Designing a nanobody against the YcgL domain protein EBS_2123

The target is EBS_2123, a YcgL domain-containing protein from Pseudomonadota. Its sequence, possibly one domain of the protein, is: MADTLDCWIYKSPRKDEMYLYVPAEDDFEAVPAALLERFGQPVFVMQLALSPERPLAREDVKQVMSNLREQGFHLQMPPKLEPYLYHGNED

The binder is a 116-residue nanobody that starts as: EVQLVESGGGLVQPGRSLTLSCAASGFPISNVRLGWYRQAPGKQRELVAAIKGSRTDYADSVKGRFTISRDNAKNSIYLQMNSLRPEDTALYYCAAKFPLLPALYWGQGTQVTVSS

Predicted complex (target, then binder):
Amino acid sequence: MADTLDCWIYKSPRKDEMYLYVPAEDDFEAVPAALLERFGQPVFVMQLALSPERPLAREDVKQVMSNLREQGFHLQMPPKLEPYLYHGNED
Amino acid sequence: EVQLVESGGGLVQPGRSLTLSCAASGFPISNVRLGWYRQAPGKQRELVAAIKGSRTDYADSVKGRFTISRDNAKNSIYLQMNSLRPEDTALYYCAAKFPLLPALYWGQGTQVTVSS
Repeated sequence: MADTLDCWIYKSPRKDEMYLYVPAEDDFEAVPAALLERFGQPVFVMQLALSPERPLAREDVKQVMSNLREQGFHLQMPPKLEPYLYHGNED
Repeated sequence: EVQLVESGGGLVQPGRSLTLSCAASGFPISNVRLGWYRQAPGKQRELVAAIKGSRTDYADSVKGRFTISRDNAKNSIYLQMNSLRPEDTALYYCAAKFPLLPALYWGQGTQVTVSS
């Protein structure tokens, strides 16, 4: 029996390529309020059945499934390197 | 779950028309790049037409004969195929490009055969 987990994925209107995965449609109950404030109004992207055998483009699917089960959400950050984003005004 | 389901293929005579449909579920199609690809026996799969928002792209071999369209209310795309030729014979696939996934997401395909 394949291990699978349904999720609903939303994008941020404020930050390009920032995504929020939740275990049920519009279920942001477990997402910290401060994160939601920074994320902005979530825009629905897709419903996806995750499994360890079906990779995601940038995220480790096993980690996403673990976060959904244990924390009730997963936040995907933009693909840029953390030092670049941390430094702010550097292009 | 994301699904793409093609329909409308069949056997037709040269010069006739067919309309292919691709019904999508699990995502809203309005801002997703969707397209039609085809694969004839012994050949590589090739792009036929694509649509994202109001933009459309066509392979040179089908320009003026084929038209891709989108119906957001039905969450579907279509391929109107006019003036069909034997060379259009192929298995036609609906595909979607999702930034979150590493490869194109494919439907099962629908066969189009153009023969006398």

The site on the target spans strands bearing I9, K11, Y19 and V43 to L48, along with loops bearing E17 and R54 to A57. Numbering is sequential along each chain and follows no antibody scheme. All structures and effects on binding here are computed, with none measured in a laboratory. Each candidate makes replacements in the binder and is compared with the baseline, the best design so far.

1. True or false: P28R+L100I would boost affinity for the target? True, predicted affinity goes up. In CDR1, P28 rests against the target's F44, whereas R28 only grazes its V45. In CDR3, isoleucine keeps leucine's contacts with target I9, Y19 and M46 and its backbone hydrogen bond to A57. Binder V2 also gains contact with target M46 and a backbone bond to Q47, which may help. Neither replacement can be credited alone, and both enter the baseline.

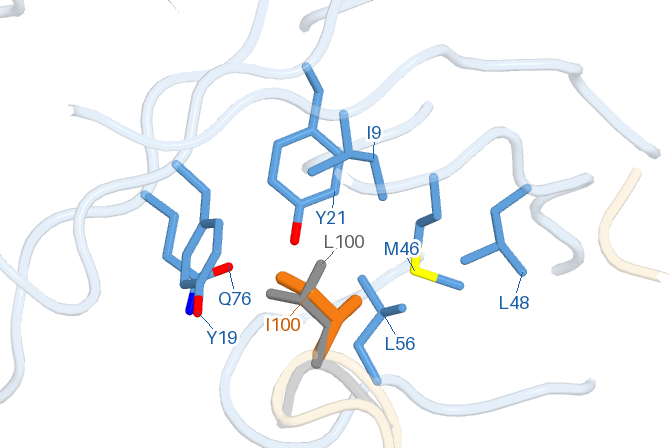
L100I is shown with the old side chain gray, the new one orange, and target residues including I9, Y19 and M46 blue. These views use one predicted model apiece and draw its polar contacts as dashes; the description keeps to bonds found in a majority of the models.

2. Does G26T+F27M+L101F+P102Y weaken or strengthen the association? It is predicted to weaken it greatly. In the baseline, these four binder positions meet, in order, the target's Q47 backbone, M46, L48 and the P55 to A57 loop. The candidate cannot be placed reliably on the target. Crowding by the larger side chains is possible, but no single cause stands out.

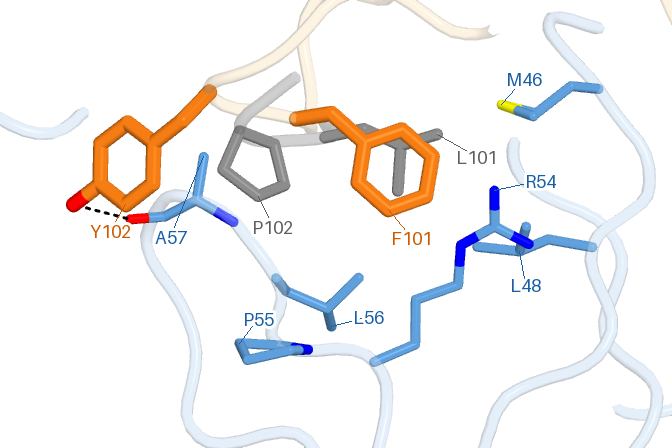
L101F+P102Y is shown with target L48, P55, L56 and A57.

3. Is R28N+N31A+P99A+A103G beneficial, detrimental or neutral? About neutral, by prediction. Where arginine only brushes target V45, N28 lies against it and hydrogen-bonds to the F44 and V45 backbone. A31 newly reaches target K11 and V45, A99 firms up proline's faint contact with target Y19, and position 103 stays unengaged. Binder E1 and V2, however, lose their bonds to target Q47, and V2 leaves target M46, so gains and losses may cancel.

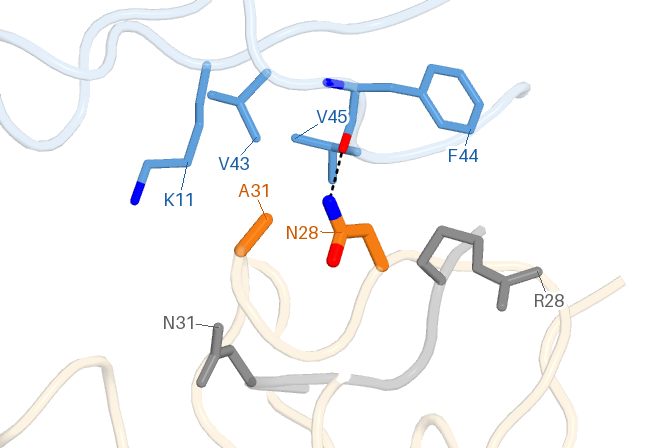
R28N+N31A is shown with target K11, V43, F44 and V45.

4. True or false: N31A+L104P would raise affinity? False; predicted affinity goes down. A31 gains contact with target V45, and binder R28 with target F44, while position 104 has no steady contact as either residue. Binder E1 and V2 again let go of the target, but they also do so in the neutral candidate 3, so the contacts do not fully explain the decline.

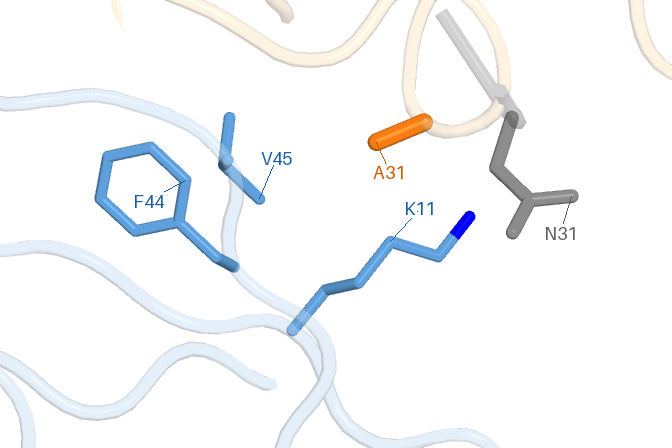
N31A is shown near target K11, F44 and V45, with the old binder laid onto the new pose.

5. Does L101Y+P102T weaken or strengthen binding? It weakens modelled binding severely. L101 and P102 offer nonpolar surfaces to the target's L48 and its P55 to A57 loop, and with these replacements no dependable complex emerges. Tyrosine adds bulk and threonine removes proline's backbone constraint, either of which could unsettle CDR3.

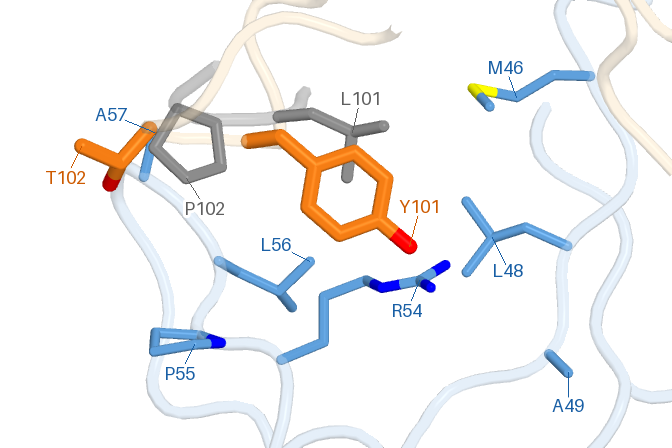
L101Y+P102T is shown with target L48 and R54 to A57.

6. Which word fits I29V+P99R: beneficial, detrimental or neutral? Beneficial, according to the prediction. P99 only skims target Y19 and A57, whereas the long, positively charged R99 forms a salt bridge with target E17. Position 29 has no steady contact before or after. The charge pair is a plausible explanation, though it is not tested alone, and both replacements join the baseline.

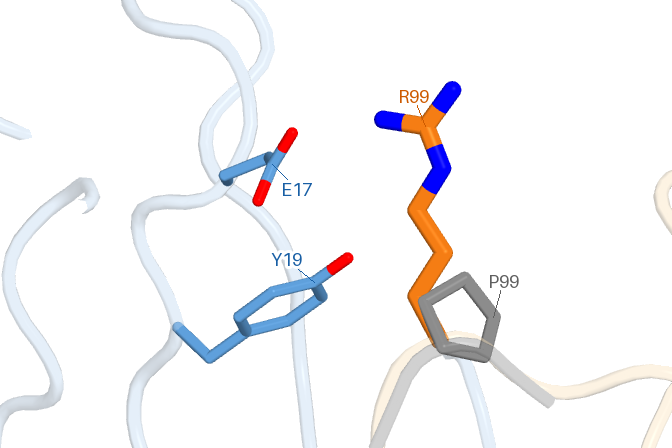
P99R is shown with target E17 and Y19.

7. Would R28N+N31A boost the affinity of this baseline? No; predicted affinity falls steeply. Arginine's faint touch on target V45 becomes an equally faint one on F44 and V45, and position 31, previously free, just grazes target K11 and D91. The hydrogen bonds that N28 makes in candidate 3 do not appear. Meanwhile binder E1 and V2 lose bonds to target A49 and Q47, apparently with little to compensate.

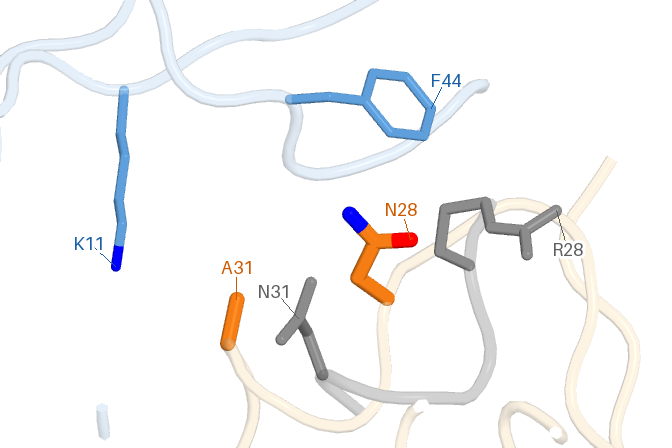
R28N+N31A is shown with target K11 and F44.

8. Does L101I+P102A loosen or tighten the association? It is expected to loosen it. I101 settles against target L48 and R54, where leucine lightly touches a wider patch. A102 keeps contact with target P55 and adds a backbone bond there, but gives up proline's contacts with L56 and A57. The ring's surface and stiffness may be worth more than that bond, although isoleucine could share the blame.

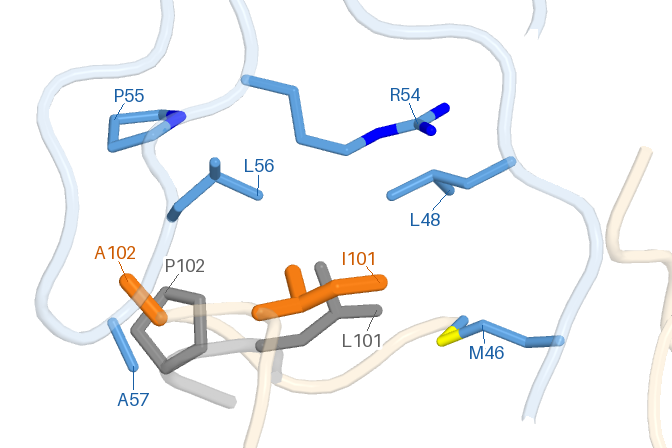
L101I+P102A is shown with target L48 and R54 to A57.

9. True or false: I100L+L101Y would improve affinity? False; computed affinity drops sharply. The baseline seats I100 against target I9, Y19 and M46, with L101 lightly engaged beside it, but the candidate has no trustworthy placement. Leucine at 100 makes those same contacts in the starting design, so suspicion falls on tyrosine. Candidates 2 and 5 also suggest that an aromatic ring fits poorly at 101.

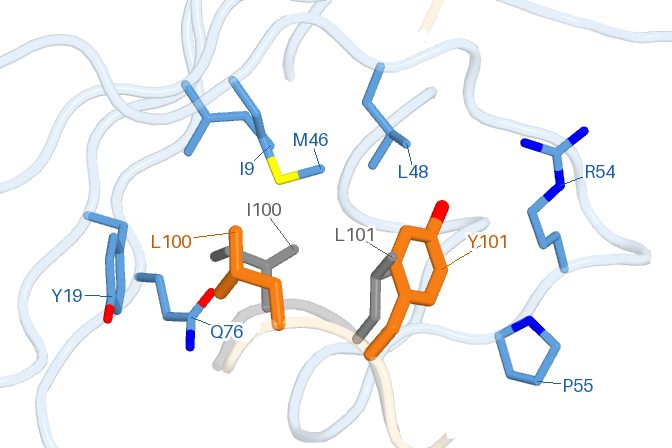
I100L+L101Y is shown with target I9, Y19, M46 and L48.

10. Does F27L+F98L weaken or strengthen the association? It weakens it greatly in the prediction. Both phenylalanines lie against target M46, and so do both leucines. Binder R28 and N31 gain hydrogen bonds, while V2 loses its bond to target Q47 and P102 leaves target P55. Aromatic rings pair well with methionine's sulfur, so at least one ring may offer something leucine cannot.

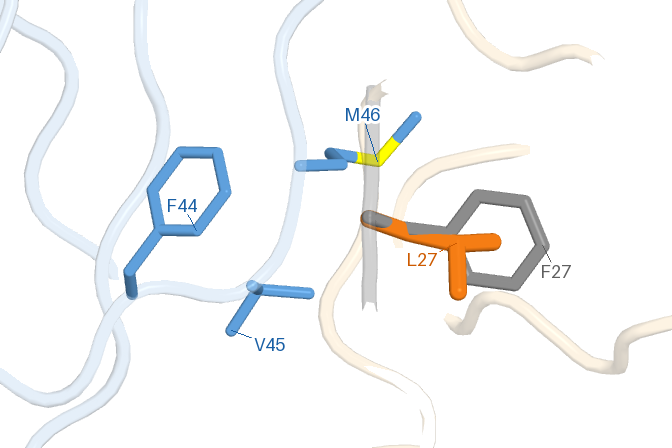
F27L is shown with target F44, V45 and M46.

11. Is G26K+F27K beneficial, detrimental or neutral? Strongly detrimental, as modelled. G26 bonds to the backbone of target Q47 and F27 covers target M46, but with two lysines no credible bound arrangement is found. A charge beside nonpolar methionine is probably costly, and losing glycine's flexibility may hinder the backbone pairing.

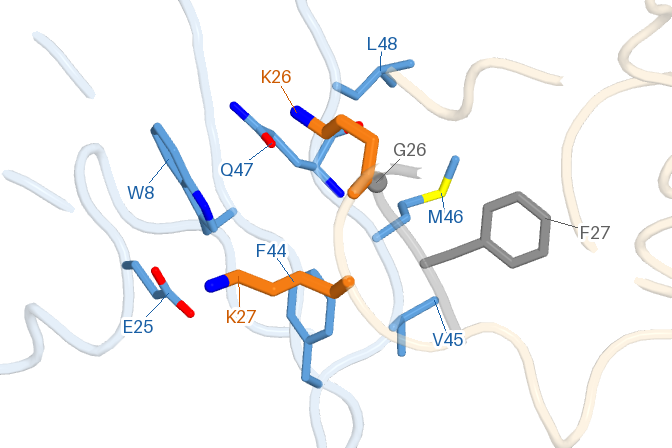
G26K+F27K is shown near target V45, M46 and Q47, with the candidate laid onto the earlier design's pose.

12. True or false: R28N+S30G+N31A+K52E would boost affinity? True, predicted affinity rises. In place of arginine's glancing contact, N28 nestles against target F44 and V45 and hydrogen-bonds to the backbone of both. A31 gains target K11 and V45, although binder E1 loses its links to target Q47, A49 and R54. Positions 30 and 52 make no steady contact before or after, yet they are all that separates this candidate from candidate 7. Perhaps glycine lets CDR1 settle along the strand, though the charge reversal at 52 may also matter. All four replacements are carried forward.

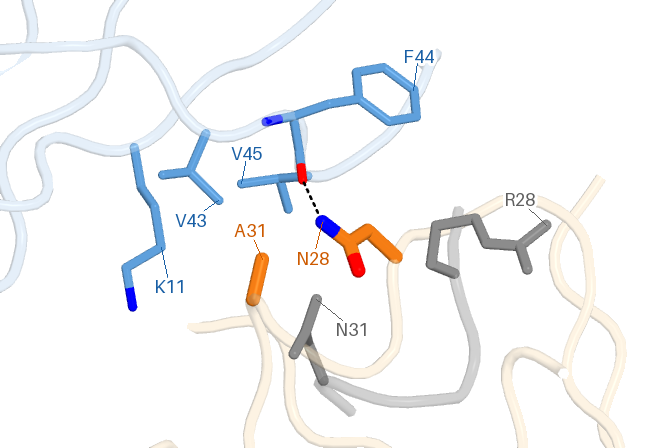
R28N+N31A is shown beside target K11, V43, F44 and V45.

13. Does T56I+L104P weaken or strengthen binding? It does neither appreciably, by prediction. Binder positions 56, in CDR2, and 104, in CDR3, lack steady target contacts in both forms. G26 recovers a backbone bond with target Q47, but with no clear benefit, and the baseline stands.

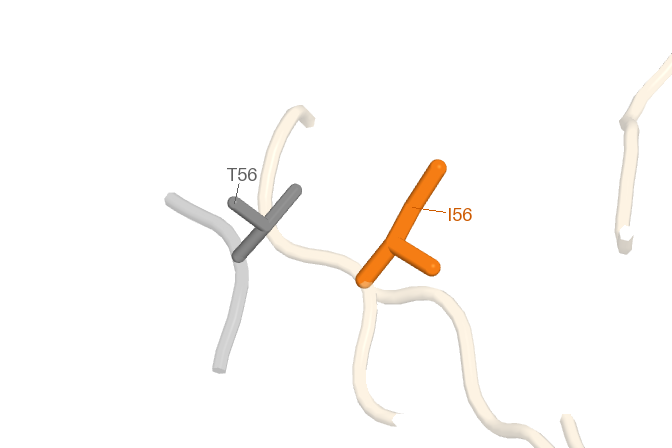
T56I is shown with no target residue close enough to draw.

14. Would you call L34V+L104P beneficial, detrimental or neutral? The prediction says beneficial. Neither position engages the target before or after, but elsewhere G26 bonds to target Q47, A31 bonds to target K11, and F98 reaches target V45. The effect is presumably indirect, through how the loops sit. Candidate 13 hints that L34V matters, perhaps together with the proline, and both enter the baseline.

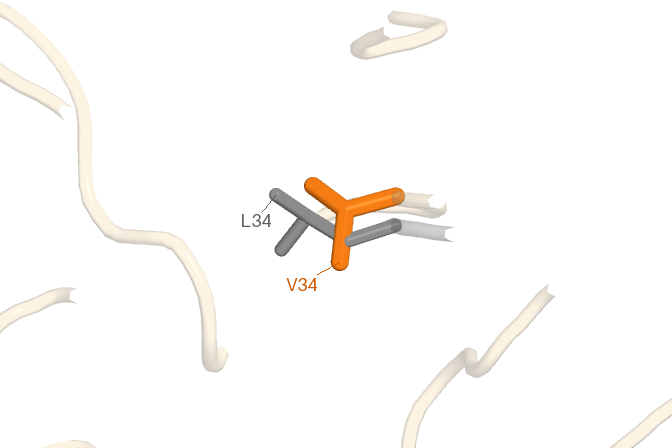
L34V is shown with no target residue near enough to include.

15. True or false: R99A+I100P would increase affinity? False; modelled affinity falls a long way. A99 exchanges arginine's contact with target E17 for one with Y19. P100 retains target Y19 and the backbone bond to A57 but loses I9 and M46, suggesting that proline is too short to fill this hydrophobic patch. Binder A31 and F98 also lose contacts, with target K11 and V45 respectively.

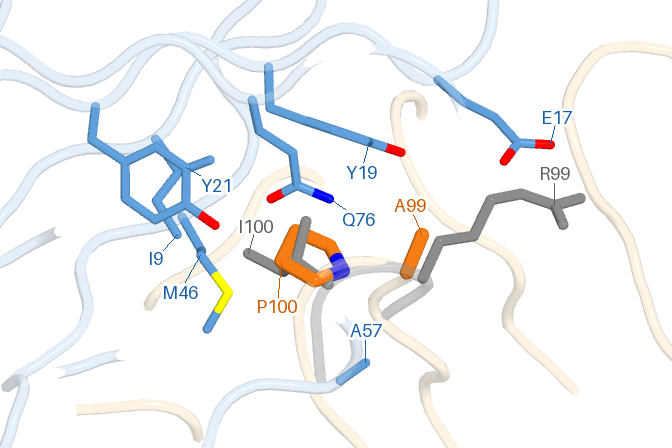
R99A+I100P is shown with target I9, E17, Y19 and M46.

16. Does I100P+L101D weaken or strengthen the association? It is predicted to weaken it greatly. P100 again loses target I9 and M46, and D101 trades leucine's contact with target M46 for a salt bridge to R54. Binder F98 picks up target I9 and Y19, but neither that nor the new charge pair seems to repay the lost nonpolar contact.

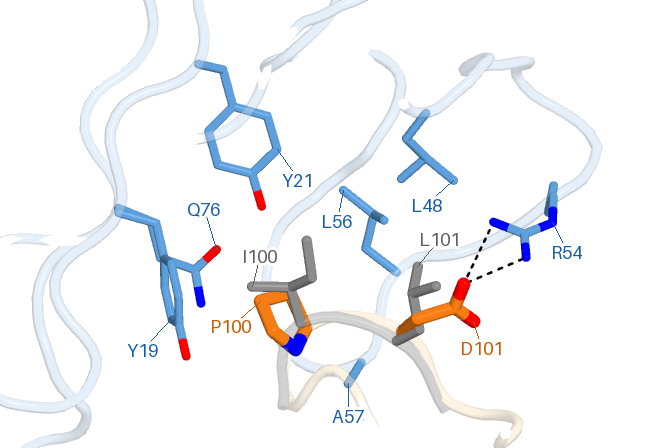
I100P+L101D is shown with target Y19, L48, R54 and A57.

17. Is R99W+P102N beneficial, detrimental or neutral? Very detrimental, as computed. W99 lies against target E17, as arginine does, but offers no positive charge. N102 swaps proline's contact with target L56 for one with A57 and a hydrogen bond to the P55 backbone, while binder F98 leaves target V45. Lost charge, lost rigidity or both could be responsible.

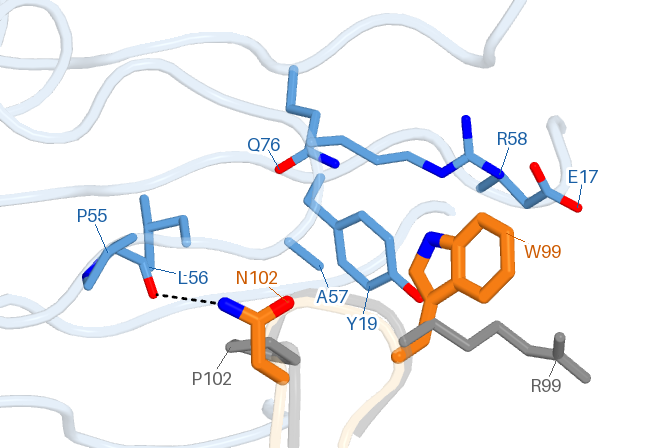
R99W+P102N is shown with target E17, P55, L56 and A57.

18. True or false: F98L+I100M would boost affinity? False; predicted affinity stays roughly level. L98 keeps target M46 but loses V45, and M100 keeps target I9, Y19 and the A57 bond but loses M46. Binder G26, F27 and N28 shed contacts too, so the contacts do not readily explain the tie. Both replacements preserve hydrophobic bulk, and their tolerance hints that F27L is the costlier half of candidate 10. The baseline is unchanged.

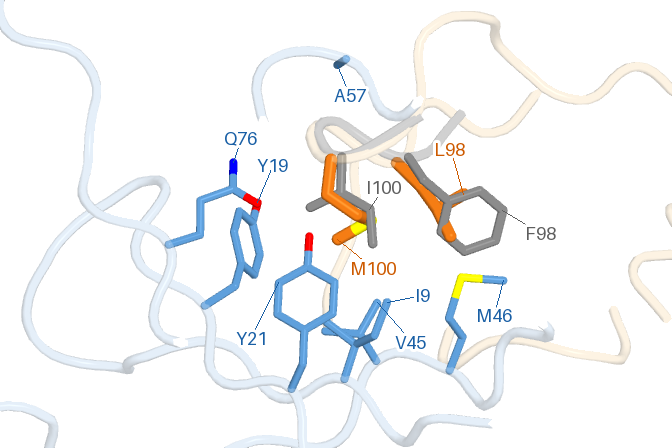
F98L+I100M is shown with target I9, Y19, V45 and M46.

The best design overall is candidate 14, which has a confidently modelled interface and is predicted to bind far better than the start. It carries P28N+I29V+S30G+N31A+L34V+K52E+P99R+L100I+L104P and reads: EVQLVESGGGLVQPGRSLTLSCAASGFNVGAVRVGWYRQAPGKQRELVAAIEGSRTDYADSVKGRFTISRDNAKNSIYLQMNSLRPEDTALYYCAAKFRILPAPYWGQGTQVTVSS

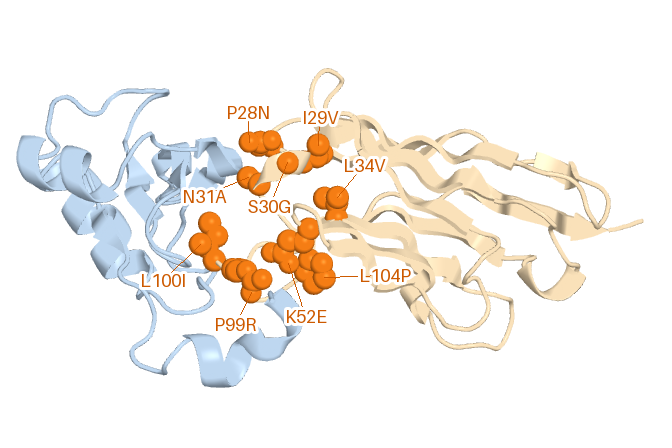
The whole final complex is shown with the target pale blue, the binder pale orange, and side chains that differ from the start as orange spheres.

So what does this target want from a binder? The predictions favor nonpolar cover for its I9, Y19 and M46, edged by backbone hydrogen bonds. In the binder's CDR3, that means sizeable hydrophobic side chains at 98 and 100, leucine at 101, proline at 102, and arginine at 99 facing target E17. In CDR1, they favor glycine at 26 pairing with target Q47 and phenylalanine at 27 against target M46. Asparagine at 28 and alanine at 31 suit the target's F44, V45 and K11, but the gain appears only alongside S30G+K52E, so positions outside the interface deserve attention too.

The predictions disfavor lysines at binder positions 26 and 27, leucines at 27 and 98 together, proline at 100, an aromatic ring or aspartate at 101, and every replacement tried at 102. Each of these warnings comes from replacements made in combination, so it is firmer for the combination than for any one residue.